Side-chain edits in a nanobody modelled against a Desulfocurvibacter africanus peptidase

A tryptophan in a glycine-rich loop is the most distinctive residue of the site examined here, on a peptidase from Desulfocurvibacter africanus (the sequence may cover only one domain). All structures and binding effects below were predicted by computation, not measured in a laboratory.

Target: MDYIPKYFIIHELMSREDLAKLSQRVNWEQIAWQIFDPRILQVADLIRKRYGKMVCNTWHWGGVCHYRGWRSSECTVGTEYSQHRFGRAIDLIPVEVVVEEIRKDIKAGEDFHWITCIEQNVSWLHVDCRNYKGLLLV

Starting nanobody: QVQLQESGGGLVQAGGSLRLSCAASGTISNIVYMGWYRQAPGKERELVAGIYINGLTEYADSVKSRFTISRDNAKNTVYLQMNSLKPEDTAVYYCAAQDRDAHRPDYWGQGTQVTVSS

Numbering runs sequentially along each chain and follows no antibody scheme. Each variant was made from, and compared with, the best design so far, called the template. Edits always refer to the nanobody, whose three binding loops are CDR1, CDR2 and CDR3.

Y52E+L56N changed two CDR2 residues: Y52, which lay against target V55 and V95, and L56, which touched target I93. The pair was predicted to weaken the interaction greatly. No reliable binding arrangement emerged. Polar groups probably suited this hydrophobic patch poorly, although the two edits were not separated.

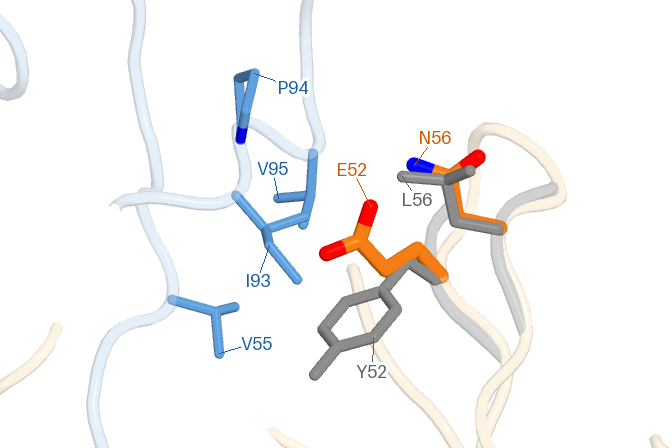
Y52E+L56N laid onto the template's pose near target V55, I93, P94 and V95, with old side chains gray, new ones orange and target residues blue. The close-ups each come from a single predicted structure, whose polar contacts are dashed; the text counts only contacts that most of the models share.

N54D replaced a CDR2 asparagine that hydrogen-bonded to the backbone of target P94 and rested on V95. The computed verdict on binding was strongly unfavorable, and the nanobody could not be placed with confidence. Aspartate resembles asparagine in shape but cannot donate a side-chain hydrogen bond, which the target backbone probably required.

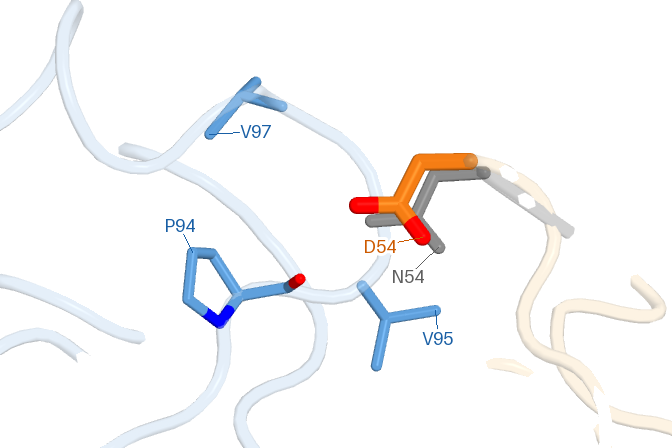
N54D beside target P94, V95 and V97.

Y52T+R100L altered the same tyrosine along with R100 in CDR3, which formed a salt bridge with target E96 and a hydrogen bond from its backbone to target R48. The predicted effect on binding was sharply negative. The model gave no dependable complex. Loss of the aromatic surface, the positive charge or both could have been responsible.

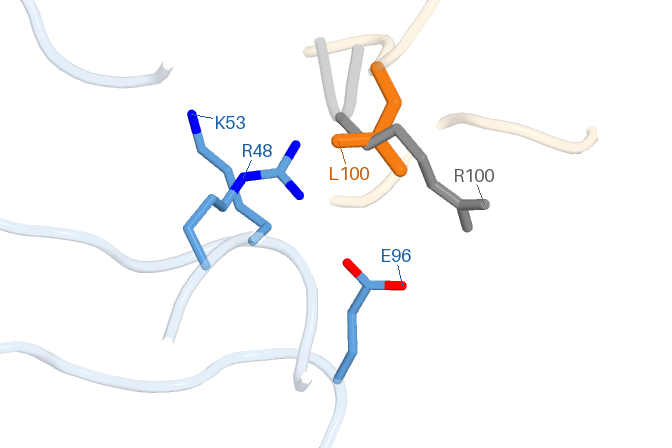
R100L laid onto the template's pose near target R48, K53 and E96.

R104K exchanged one basic residue for another where CDR3 lay against the target's tryptophan, W61. Modelled engagement with the target intensified, and the variant became the template. Lysine kept the contact, and nanobody framework residue Y37 gained a hydrogen bond to the W61 backbone. The slimmer side chain may have fitted more easily beside the ring.

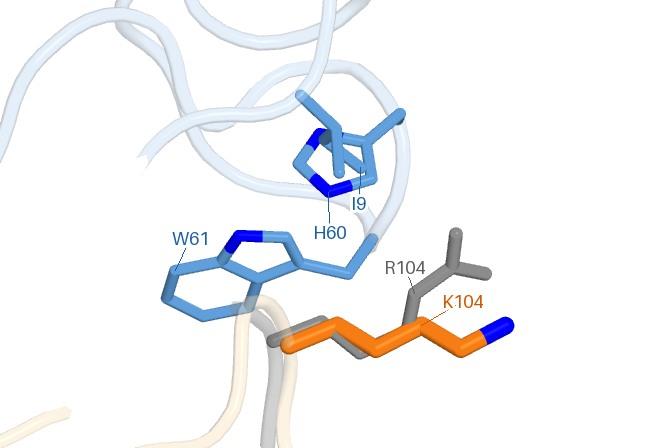
R104K beside target I9, H60 and W61.

R100D reversed the charge of the arginine that paired with target E96 and also sat near the like-charged target R48. The variant showed a large loss in predicted affinity, with no trustworthy placement on the target. Any attraction to R48 was probably outweighed by losing the salt bridge and bringing an acid toward E96.

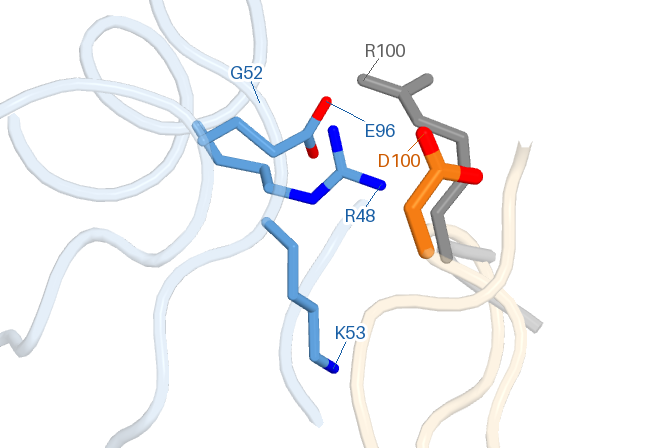
R100D among target R48, G52, K53 and E96.

Y33I+K104L replaced two residues touching target W61, one in CDR1 and one in CDR3. The main finding was a stronger predicted interaction, and both edits entered the template. L104 stayed on W61, whereas I33 contacted target K53 and V95. Nanobody V32 and I53 also gained contact with V95, and Y52 with target I93. Closer hydrophobic packing plausibly helped, but neither edit could be credited alone.

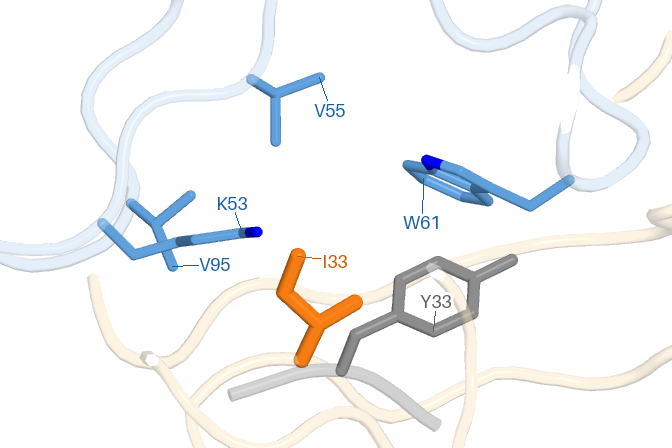
Y33I with target K53, V55, W61 and V95.

L104Y put an aromatic residue in place of the leucine on target W61. Here the computed verdict was favorable, and the edit was carried forward. Y104 kept the contact, framework E44 regained a salt bridge with target R16, and framework L47 touched target V64. Nanobody I33 and Q98 lost their contacts with target K53, and Y37 its bond to the W61 backbone. A broad ring may have complemented the tryptophan better than leucine did.

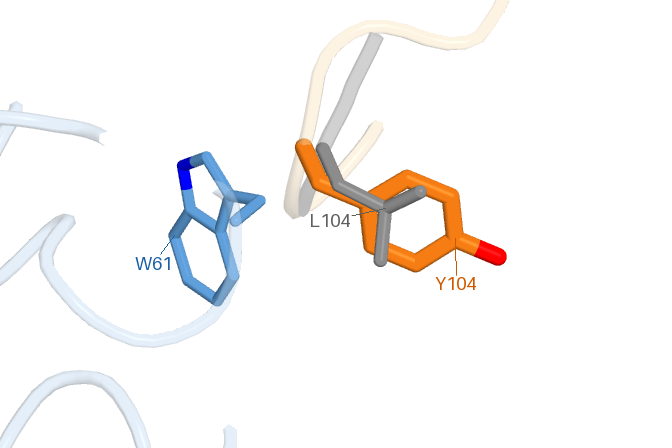
L104Y next to target W61.

R100Q+P105Y changed the CDR3 arginine paired with target E96 and the proline resting on target W61. The effect on modelled binding was heavily negative. Q100 still hydrogen-bonded to E96 but offered no charge, Y105 made no lasting contact, and the bridge from nanobody E44 to target R16 disappeared. Either edit could have caused the decline.

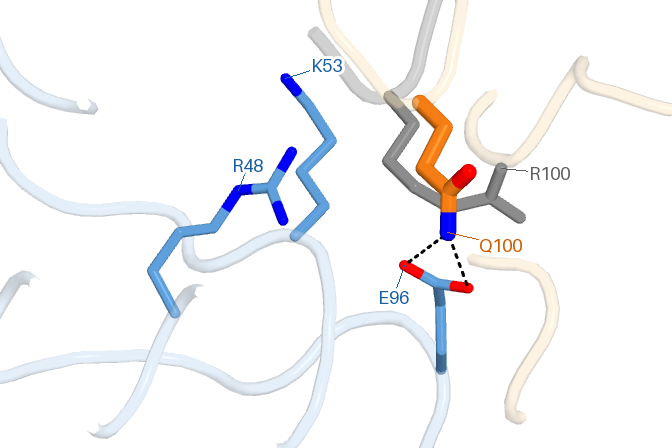
R100Q with target R48, K53 and E96.

N54D was tried again on the current template, in which the asparagine bonded to the backbone of target P94, V95 and V97 and packed against V95 and E96. Predicted engagement faded markedly. D54 retained only its main-chain hydrogen bond and packing with V95. The lost side-chain bonds supported the earlier inference that a donor was needed, and the neighboring acid E96 may have added a penalty.

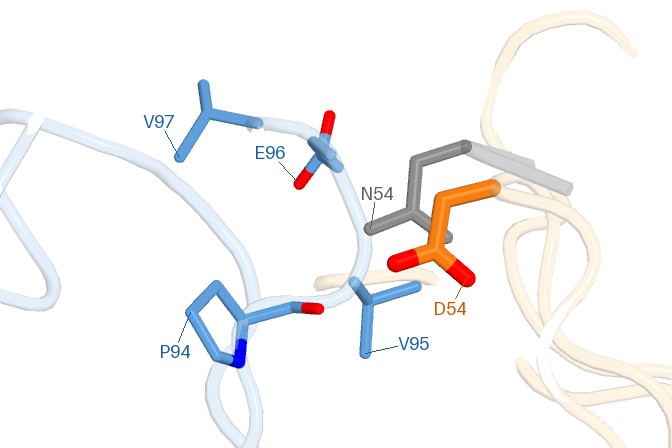
N54D alongside target P94, V95, E96 and V97.

V32D introduced an acid at a CDR1 valine nestled against target K53, V95 and E96. Against the target, this variant registered a steep loss in computed affinity. Aspartate touched the same three residues but placed its charge near E96, which probably repelled it. Nanobody Y104 also lost contact with target W61.

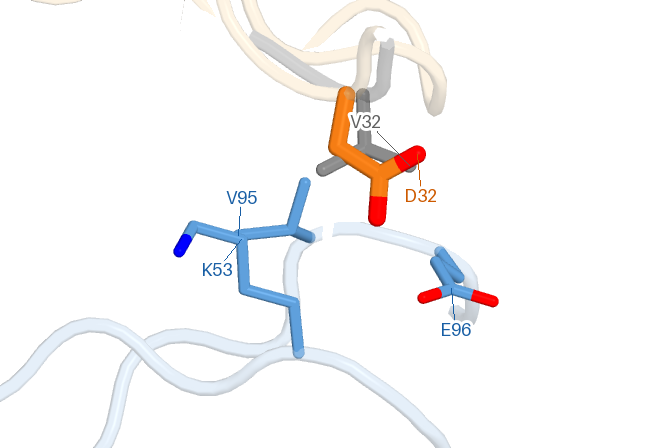
V32D near target K53, V95 and E96.

V32Y placed a large ring at that position, where valine met the same three target residues. It was predicted to weaken the interaction, though less severely. Tyrosine kept K53 and E96 but lost V95, while in CDR3, H103 parted from target Y7 and Y104 from W61. The extra bulk may have shifted the nanobody.

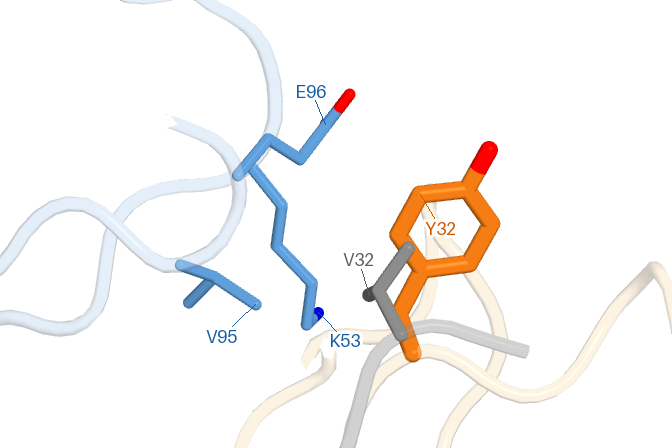
V32Y near target K53, V95 and E96.

A102V enlarged a CDR3 alanine whose backbone hydrogen-bonded to target K53. The modelled verdict was very unfavorable. That bond survived, but three nanobody contacts did not: the packing of R100 on target E96, H103 on Y7 and P105 on W61. With no direct contact lost at the edited position, a change in loop shape caused by the branched side chain was a tentative explanation.

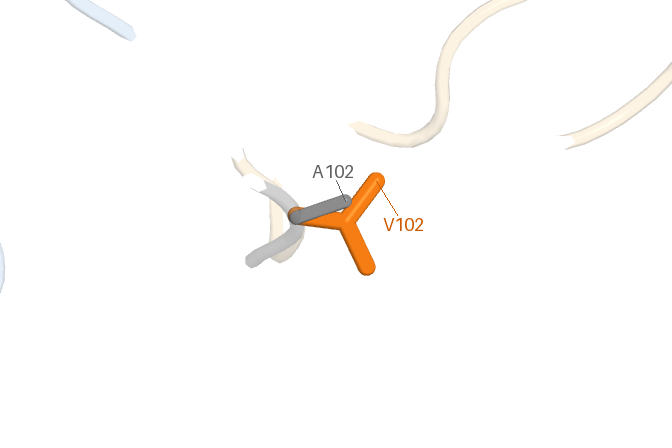
A102V, with no target residue close enough to be drawn.

Y52W+N54F enlarged two CDR2 residues, the tyrosine covering target V55, I93 and V95 and the asparagine bonded to the target backbone. The computed effect on binding was strongly negative. W52 kept the tyrosine's partners, whereas F54 lay against target V95, E96 and V97 without any of the former hydrogen bonds. Their loss was the likelier cause, given N54D, although tryptophan was not tested alone.

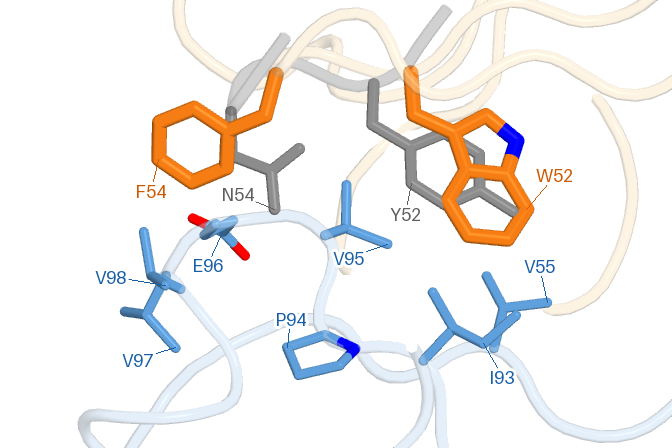
Y52W+N54F with target V55, I93, P94, V95, E96, V97 and V98.

I33V+P105T shortened the CDR1 isoleucine on target V95 and replaced the CDR3 proline on target W61. Engagement was predicted to fade substantially. V33 touched target K53 instead of V95, and T105 held no stable contact. The nanobody also lost hydrogen bonds from L47 to target G62 and from N54 to V95, and the E44 salt bridge. Both replacements of P105 thus gave up W61, suggesting that proline positioned the loop, but each came with a second edit.

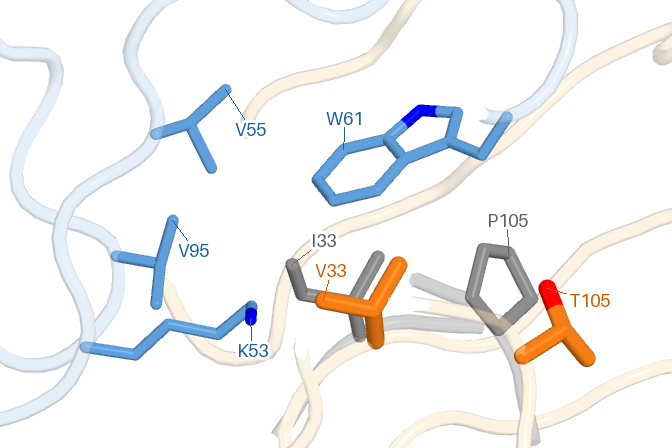
I33V+P105T with target K53, V55, W61 and V95.

D101L removed the CDR3 acid that formed a salt bridge with target R48. The variant showed a loss in predicted affinity. Leucine only grazed R48, and the neighboring R100 no longer packed against target E96. The missing charge pair was the simplest explanation.

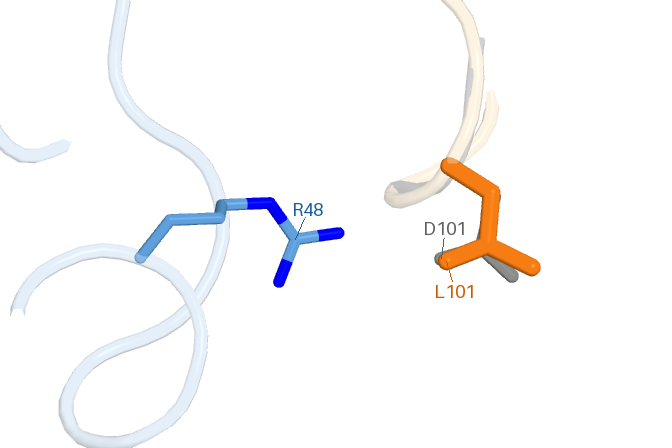
D101L beside target R48.

V32H put a polar ring in place of the CDR1 valine on target K53, V95 and E96. The point to note was a weaker predicted interaction. Histidine kept all three contacts and added a hydrogen bond to E96, yet, as with V32Y, nanobody H103 lost target Y7 and Y104 lost W61. The new bond apparently did not compensate for a disturbed fit elsewhere.

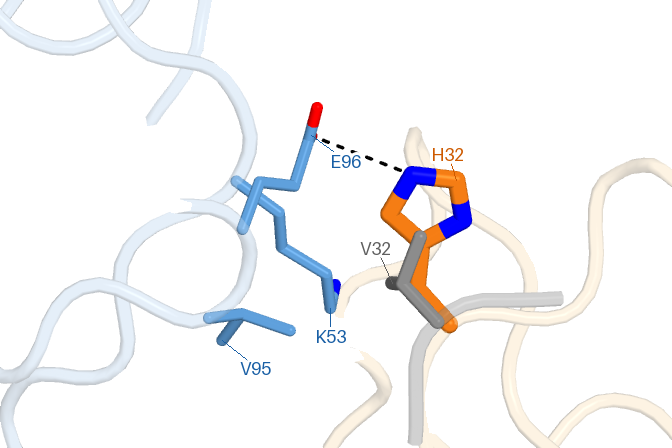
V32H near target K53, V95 and E96.

The best design overall was the starting nanobody with Y33I+R104Y, position 104 having passed through lysine and leucine. Its predicted binding was far better than at the start, and its interface was modelled with confidence.

Final nanobody: QVQLQESGGGLVQAGGSLRLSCAASGTISNIVIMGWYRQAPGKERELVAGIYINGLTEYADSVKSRFTISRDNAKNTVYLQMNSLKPEDTAVYYCAAQDRDAHYPDYWGQGTQVTVSS

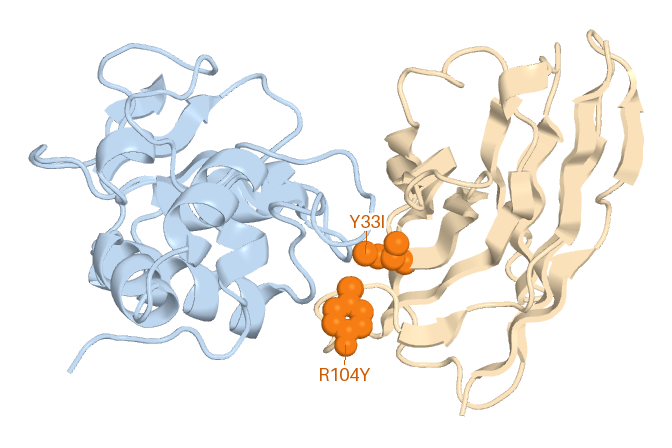
The final complex, with the target pale blue, the nanobody pale orange and side chains that differ from the start as orange spheres.

For this target, the predictions favored an aromatic residue at nanobody position 104 against target W61, with proline retained at 105. Around target V55, I93 and V95 they favored hydrophobic packing from a compact valine at 32, isoleucine at 33 and tyrosine at 52, although 33, 52 and 105 were changed only in pairs. They also favored asparagine at 54 to bond with the target backbone, arginine at 100 for target E96, aspartate at 101 for target R48 and a small alanine at 102. Nanobody E44, L47, I53 and H103 contributed contacts but were never varied. The predictions argued against acids near target E96 (nanobody positions 32, 54 and 100), added bulk at 32 or 102, and trading hydrogen bonds or salt bridges for nonpolar surface.